Researcher: The target is a transcription regulator PadR N-terminal domain-containing protein from Nitrobacteraceae.

Target sequence: MTAPSSKGVAEGDLRLVALSLISEAPRHGYDVIQTVEKMTADWFLPSPNVVHPMLAKLVEERCLTASADPPRLFSITDEGRAYLEQHRERADAVLNRLKALGERVTRWRQALGVAERQKEADADSTEGLLDVLARAAMPRK

Starting minibinder sequence: SERERRERELRKLQEIAEEVAKSDDPDEKFEELLSELSPRARKVARISFDQLKFIFGDFMDDLEMRARSFRKMFERFGEVFLR

Predicted complex (target, then binder):
């Protein structure tokens, strides 16, 4: 079986992420950005120049409403929930991939920190340390 | 001096990371540019690239994620192992 490889975070995927997050609770645009950053262990910060127009377009499409008072608070509508459910598998897959990326980044940072301290103690072990890093970055089981 | 040689190697590694991140075919570009590195730097670069593919596989086609990931990974490995 060949599972298609996801090609990163497409614009349509980011829309589904935003809808999923806002469906859990109303959110500001900056909160959506920060949540994605946290999910990826601070590796990926979606551009505000991409996120803010995307949210505005979702309001135009009646998938979200925006509060009258700044900062705009976005809430999901019944139409937005229906759209999200129509694409639920894709939305869940993107969210899971972002979380898994964050876990791998976290493990990689921890492994690199250990290797850096060991190299400072024994510079001649560079190739062995690189091998340890390669294994430590891989998922266990 | 040895310091100057290390700085040249680090600069070259960063240049390769940037060129590979911009390429339509990162694997092909990476293999093309490897010969420009010393044997020690080639080992560092290869491990860095392999870890990038493993960690970010689903996201390697996202241009923003790719550019950020190449820069961060190659920079850190270079600092730790070539400095």
């Amino acid at each position: 079986m060949t599972a298609p490889s996801s090609k990163g975070v497409a614009e349509g995927d980011l829309r589904l992420v935003a809808l999923s997050l806002i469906s859990e609770a109303p959110r500001h645009g900056y909160d959506v950005i920060q949540t994605v950053e946290k999910m990826t262990a601070d590796w990926f910060l979606p551009s505000p120049n991409v996120v803010h127009p995307m949210l505005a377009k979702l309001v135009e499409e009646r998938c979200l409403t925006a509060s009258a008072d700044p900062p705009r608070l976005f809430s999901i509508t019944d139409e937005g929930r229906a759209y999200l459910e129509q694409h639920r598998e894709r939305a869940d897959a993107v969210l899971n991939r972002l979380k898994a990326l964050g876990e791998r980044v976290t493990r990689w940072r921890q492994a690199l920190g250990v290797a850096e301290r060991q190299k400072e103690a024994d510079a001649d072990s560079t190739e062995g340390l690189l091998d340890v890093l390669a294994r430590a970055a891989m998922p266990r089981k | 001096s040895e310091r100057e040689r290390r700085e040249r190697e680090l600069r070259k590694l960063q240049e390769i990371a940037e060129e590979v991140a911009k390429s339509d075919d990162p694997d092909e570009k990476f293999e093309e540019l490897l010969s420009e590195l010393s044997p020690r730097a080639r080992k560092v670069a290869r491990i860095s690239f392999d870890q990038l593919k493993f960690i970010f596989g689903d996201f390697m086609d996202d241009l923003e994620m790719r550019a950020r990931s190449f820069r961060k990974m190659f920079e850190r490995f270079g600092e730790v192992f070539l400095r």

Modeller: The structures and binding effects discussed here may be plausible, but all are computed rather than measured.

Researcher: The first round makes the substitution F81Q in helix 4 of the binder. How does it compare with the start, our baseline?

Modeller: F81Q is predicted to be very harmful. The binder's Phe81 lies against the target's Lys119, Thr126, Leu129, Leu130 and Leu133, a largely hydrophobic patch. With glutamine there, the binder cannot be placed reliably on the target, so there are no new contacts to trust. A polar amide is probably a poor replacement for an aromatic ring among leucines. The baseline stays.

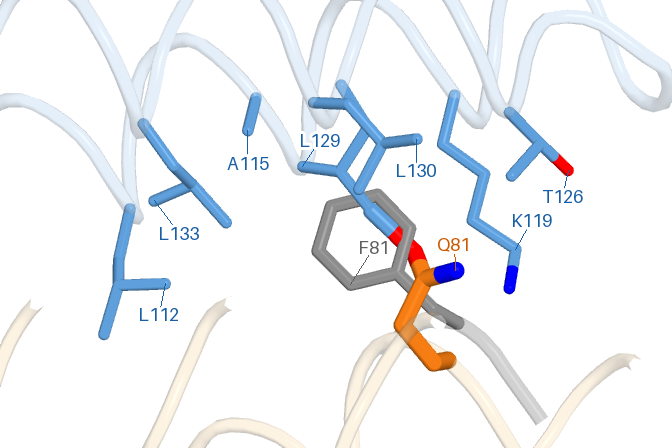
F81Q, with the old side chain in gray, the new one in orange and target residues, including Leu129, Leu130 and Leu133, in blue. Dashes in these pictures mark polar contacts in a single prediction; the text counts only contacts that most of the models share.

Researcher: What about D58E/F59Q/D62M, in the binder's loop between helices 3 and 4?

Modeller: Together they are predicted to be strongly harmful, and none is kept. In the baseline, binder Asp58 forms a salt bridge with target Arg97, while binder Phe59 nestles among the target's Gly8, Val9, Arg97, Leu98 and Leu101. Binder Asp62 touches target Gly8 and hydrogen-bonds to the backbone of target Val9. The variant has no dependable bound arrangement. Losing the ring or the hydrogen bond could explain that, as could lengthening the acidic side chain, but this round cannot separate them.

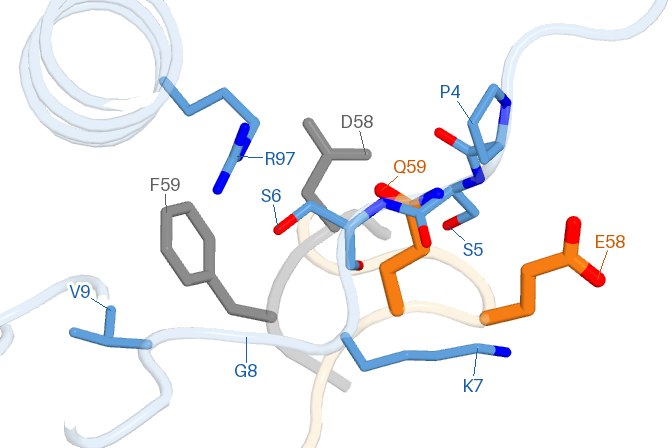
F59Q and D58E, with the variant laid onto the earlier design's pose, near target Gly8, Val9 and Arg97.

Researcher: And Q51E/I55F/D61S, which changes helix 3 as well as the loop?

Modeller: This combination is also predicted to be very harmful. Binder Gln51 hydrogen-bonds to the backbone of target Leu133 and rests against target Ala137. Binder Ile55 meets the target's Arg104 and Trp108, with its backbone hydrogen-bonded to that arginine, whereas binder Asp61 only grazes target Lys7. Where the variant sits is uncertain. Glutamate cannot donate a hydrogen bond as glutamine does, and phenylalanine may be too bulky for the isoleucine's space, though neither explanation is isolated here. The baseline is unchanged.

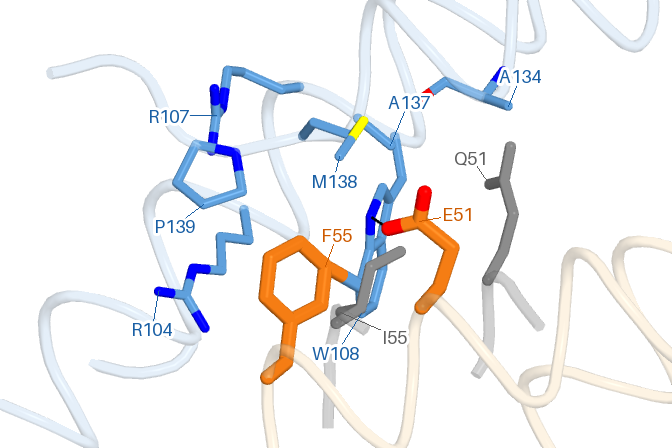
I55F and Q51E beside target Arg104, Trp108 and Ala137.

Researcher: How does D62V/M65I/R76Y fare, spanning the loop and helix 4?

Modeller: It is predicted to be harmful, so it is dropped. Besides the contacts of binder Asp62, it involves binder Met65, which touches target Phe44, and binder Arg76, which lies along the target's Trp108 and Leu112 and pairs with its Glu116. The new complex is too uncertain to read. Valine has no side-chain group for hydrogen bonding and tyrosine has no positive charge, so lost polar interactions may contribute.

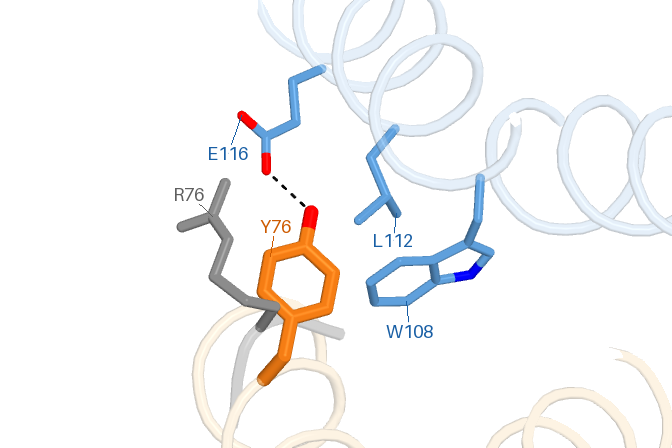
R76Y with target Trp108, Leu112 and Glu116.

Researcher: Suppose the loop receives only F59L.

Modeller: That alone is predicted to be severely harmful. The binder's Phe59 reaches from the target's Gly8 and Val9 across to the helix bearing Arg97, Leu98 and Leu101, and with leucine no convincing placement emerges. Hydrophobicity seems insufficient here. The site probably needs the breadth of a flat ring, and Phe59 stays.

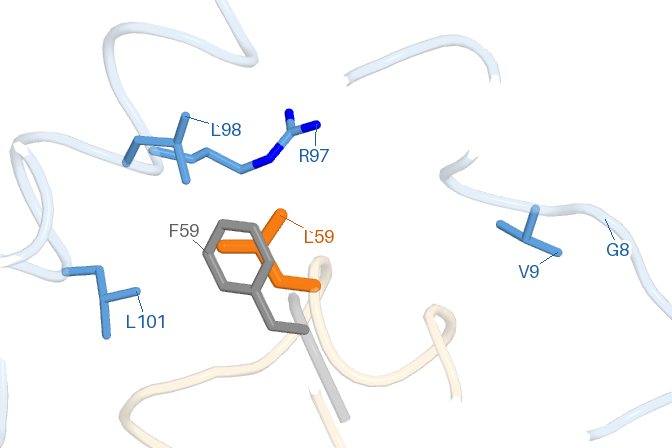
F59L among target Val9, Arg97, Leu98 and Leu101.

Researcher: What does F59Y do at the same position?

Modeller: Tyrosine is predicted to be harmful, though less so than leucine. Binder Tyr59 still contacts the target's Arg97 and Leu101 but loses its Gly8, Val9 and Leu98. I infer that the ring preserves part of the fit, while the added hydroxyl is hard to accommodate in this mostly nonpolar site. The baseline keeps phenylalanine.

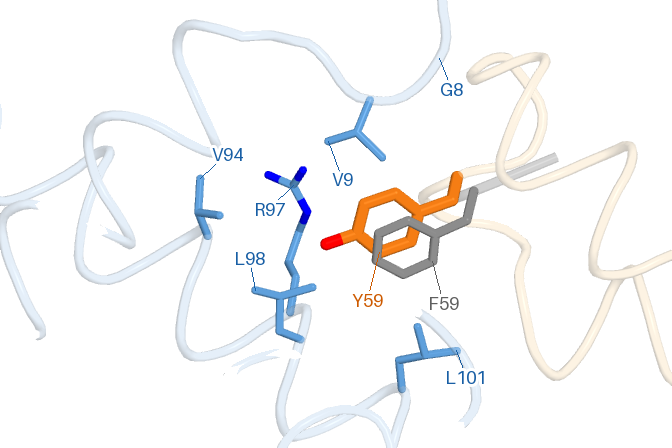
F59Y with target Val9, Val94, Arg97, Leu98 and Leu101.

Researcher: In helix 4, what is the effect of M73I?

Modeller: M73I is predicted to be harmless, leaving the design about level with the baseline. Binder Met73 touches target Trp108, and isoleucine keeps that contact while also reaching target Trp43. Elsewhere, binder Phe54 comes against target Arg104. Either hydrophobic side chain appears acceptable beside these tryptophans, but the added contacts bring no clear advantage, and the substitution is not carried forward.

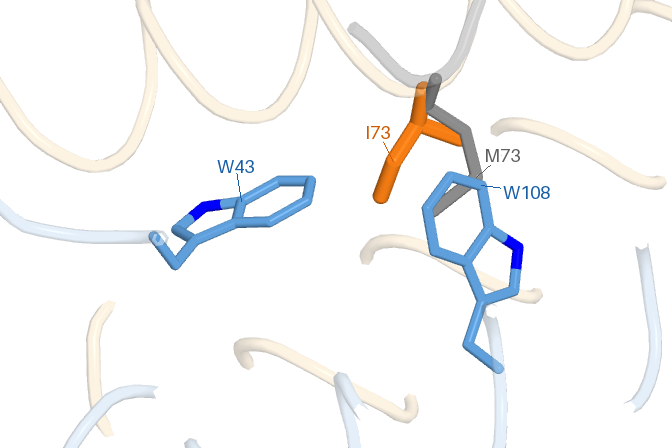
M73I beside target Trp43 and Trp108.

Researcher: And F77I, one turn further along that helix?

Modeller: It too is predicted to be harmless, with essentially no change. The binder's Phe77 contacts the target's Trp108 and Leu133, and isoleucine meets the same residues. Unlike binder position 59, this position does not seem to need an aromatic ring. The baseline remains the starting design.

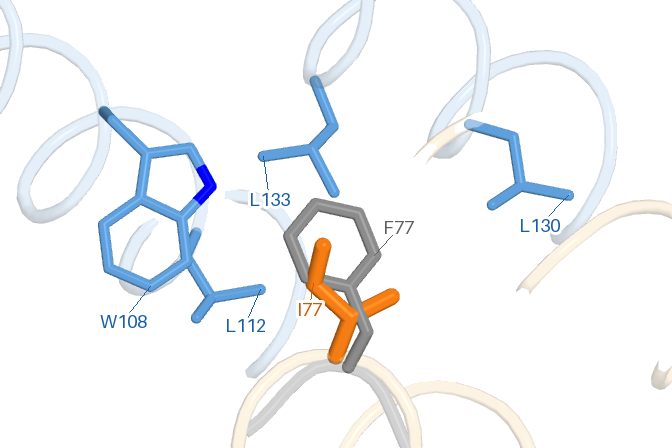
F77I with target Trp108, Leu112, Leu130 and Leu133.

Researcher: Back in the loop, how does D58Y do?

Modeller: The prediction is that it is very harmful. Tyrosine removes the negative charge that pairs binder Asp58 with target Arg97, and the variant finds no trustworthy position on the target. The cause could be the lost charge, the added bulk or a change in the loop's shape, since aspartate often stabilizes turns. Asp58 is retained.

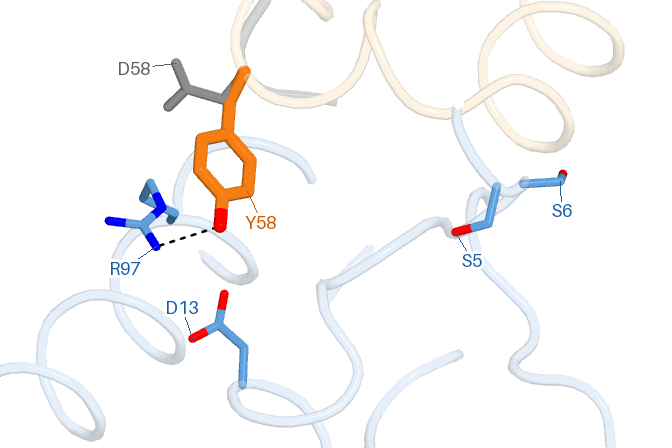
D58Y near target Ser6, Asp13 and Arg97.

Researcher: What happens with F56L, in helix 3?

Modeller: F56L is predicted to be helpful, and it enters the baseline. Binder Phe56 presses against the target's Trp43, Leu101 and Val105, whereas leucine only brushes the target's Trp43, Leu101 and Arg104. Binder Phe54 gains contact with target Arg104, and binder Val80 loses contact with target Leu112. These changes do not readily explain the gain. Perhaps the smaller side chain relieves crowding.

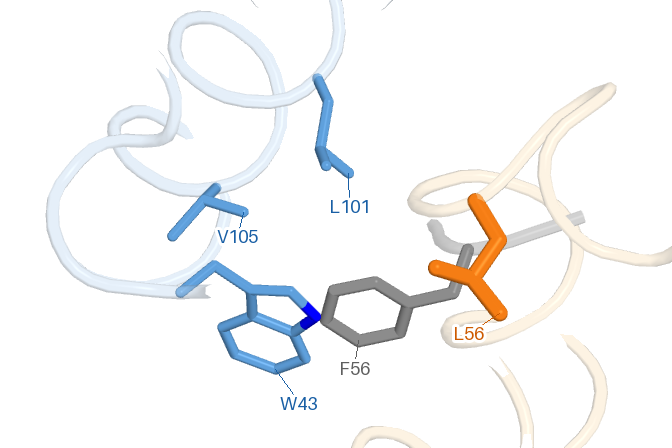
F56L with target Trp43, Leu101 and Val105.

Researcher: On that baseline, what about K43F, earlier in helix 3?

Modeller: This substitution is predicted to be harmful. Binder Lys43 lies against the target's Glu127 and Leu130 and forms salt bridges with its Glu127 and Asp131. Phenylalanine keeps only the leucine contact. Lysine probably suits this spot because its carbon chain can cover the leucine while its charged tip meets the acids. It stays in place.

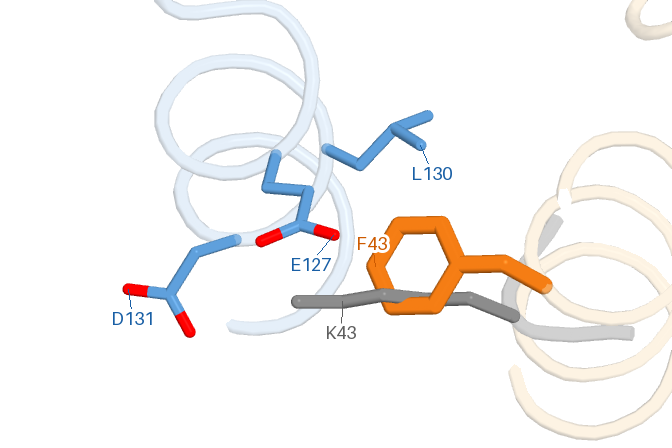
K43F facing target Glu127, Leu130 and Asp131.

Researcher: How does F59D/M65I/R76Y compare, in the loop and helix 4?

Modeller: The set is predicted to be highly harmful and is discarded. In this baseline, binder Phe59 contacts the target's Arg97, Leu98 and Leu101, and binder Met65 contacts the target's Phe44 and Leu101. Binder Arg76 touches target Leu112 and pairs with target Glu116. No reliable complex is modelled for the variant. A charge in place of the Phe59 ring is a reasonable suspect, given the single substitutions there, but M65I and R76Y also appear in an earlier unfavorable set.

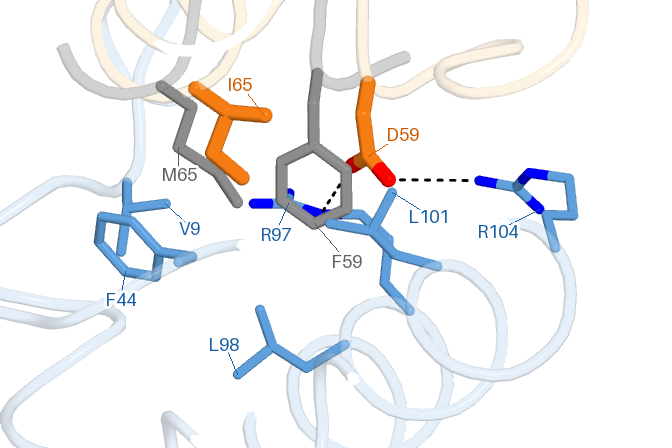
F59D and M65I with target Phe44, Arg97, Leu98 and Leu101.

Researcher: What does the loop substitution D62P do?

Modeller: Proline there is predicted to be harmful. It remains against target Gly8 but loses the hydrogen bond from binder Asp62 to the backbone of target Val9. Binder Asp58 regains its salt bridge with target Arg97, and binder Phe59 regains contact with target Val9, without making up the difference. The hydrogen bond may matter, or proline may constrain the loop unfavorably. The baseline keeps Asp62.

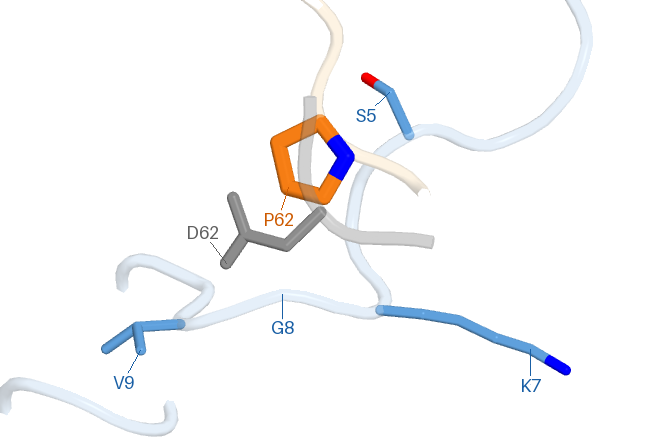
D62P beside target Lys7, Gly8 and Val9.

Researcher: And S69A, in helix 4?

Modeller: S69A is predicted to be helpful. Binder Ser69 both touches target Trp43 and hydrogen-bonds to it, and alanine keeps only the nonpolar contact. Binder Ile55 gains contact with the target's Trp43 and Arg104, although binder Arg40 comes near the like-charged target Lys119. Alanine favors helices and is easier to bury than serine, which may outweigh the lost hydrogen bond. The baseline now carries F56L/S69A.

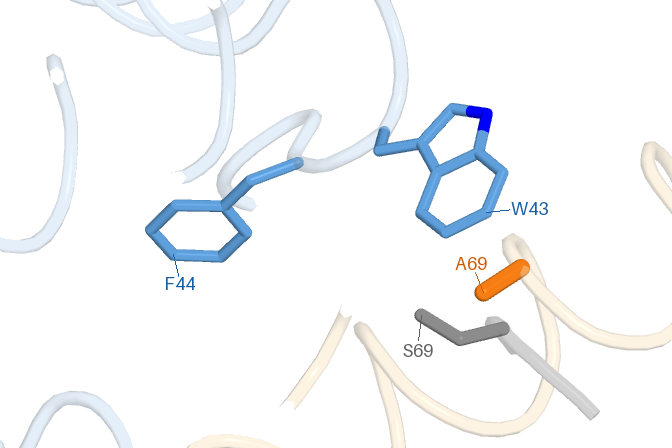
S69A next to target Trp43 and Phe44.

Researcher: What comes of D50I/M65L/F77A, across helices 3 and 4?

Modeller: As a group, they are predicted to be helpful, and all join the baseline. Binder position 50 makes no consistent target contact as either aspartate or isoleucine. Binder Leu65 keeps the methionine's contact with target Phe44 and adds target Leu101. Binder Ala77 gives up the ring's contacts with the target's Trp108, Leu130 and Leu133. Meanwhile, binder Gln51 gains target Ala137, binder Leu52 gains target Trp43, and binder Phe81 loses target Lys119. Leucine may fit better, or the helices may settle differently with less bulk, but no single substitution can take the credit.

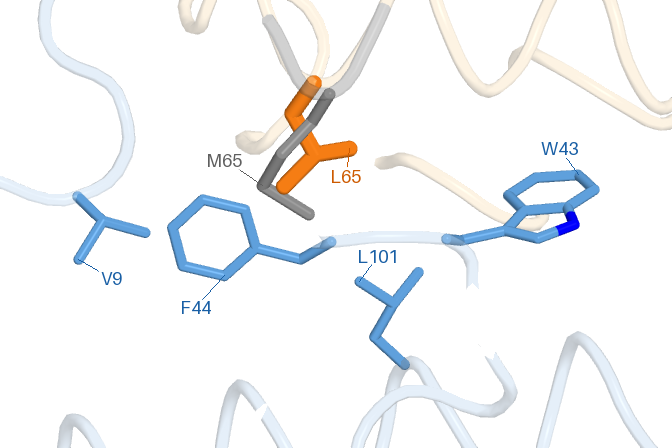
M65L with target Val9, Trp43, Phe44 and Leu101.

Researcher: How about I55V, in helix 3?

Modeller: I55V is predicted to be harmful and is not adopted. Binder Val55 keeps the isoleucine's contacts with the target's Trp43, Arg104 and Trp108, including the backbone hydrogen bond, and adds target Val105. The binder's Phe54, Asp58 and Phe59 also gain interactions. However, binder Leu52 loses target Trp43, and binder Arg68 loses both a salt bridge to target Glu37 and a hydrogen bond to the backbone of target Asp42. The shorter side chain may shift the binder at the expense of that region.

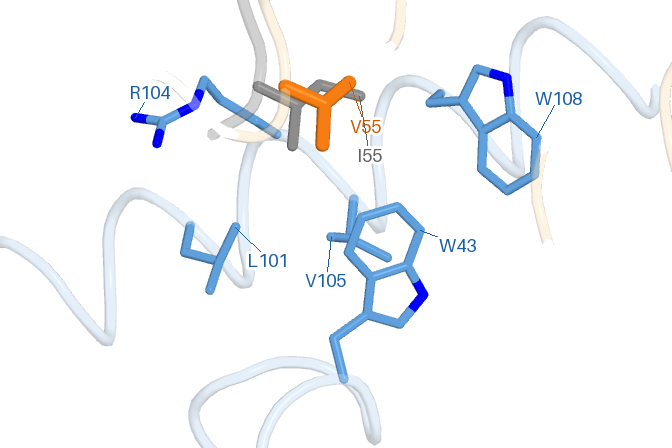
I55V among target Trp43, Arg104, Val105 and Trp108.

Researcher: Which design is best overall?

Modeller: The one carrying D50I/F56L/M65L/S69A/F77A. It is predicted to be far better than the start, and its interface is modelled with confidence.

Its sequence: SERERRERELRKLQEIAEEVAKSDDPDEKFEELLSELSPRARKVARISFIQLKFILGDFMDDLELRARAFRKMFERAGEVFLR

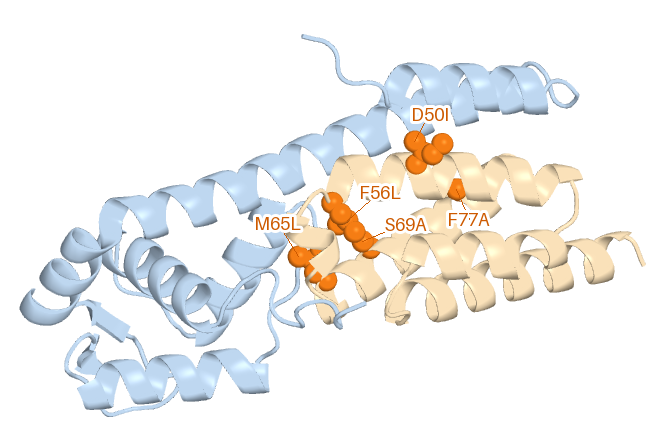
The whole final complex, with the target in pale blue, the binder in pale orange and side chains that differ from the start as orange spheres.

Researcher: So what does this target want from a binder?

Modeller: The predictions favor a closely fitted hydrophobic face. They prefer phenylalanine at binder position 59, against the target's Val9, Leu98 and Leu101, and at position 81, against its Leu130 and Leu133. Around target Trp43, they prefer isoleucine at binder position 55, leucine at 56 and alanine at 69. Binder position 73 accepts methionine or isoleucine, and 77 needs no ring. The binder's Ile50, Leu65 and Ala77 are supported only as a group.

Around that face, the predictions favor complementary polar groups: binder Lys43 by target Glu127, binder Asp62 at the backbone of target Val9, and binder Asp58, although its salt bridge comes and goes. The binder's Gln51, Arg68 and Arg76 also make polar contacts in the final model, but no round isolates their value. The changes to avoid are replacing Phe59, even with tyrosine or leucine, putting a polar residue such as glutamine at 81, shortening Ile55, placing proline at 62, and trading the charges at 43 or 58 for aromatic rings.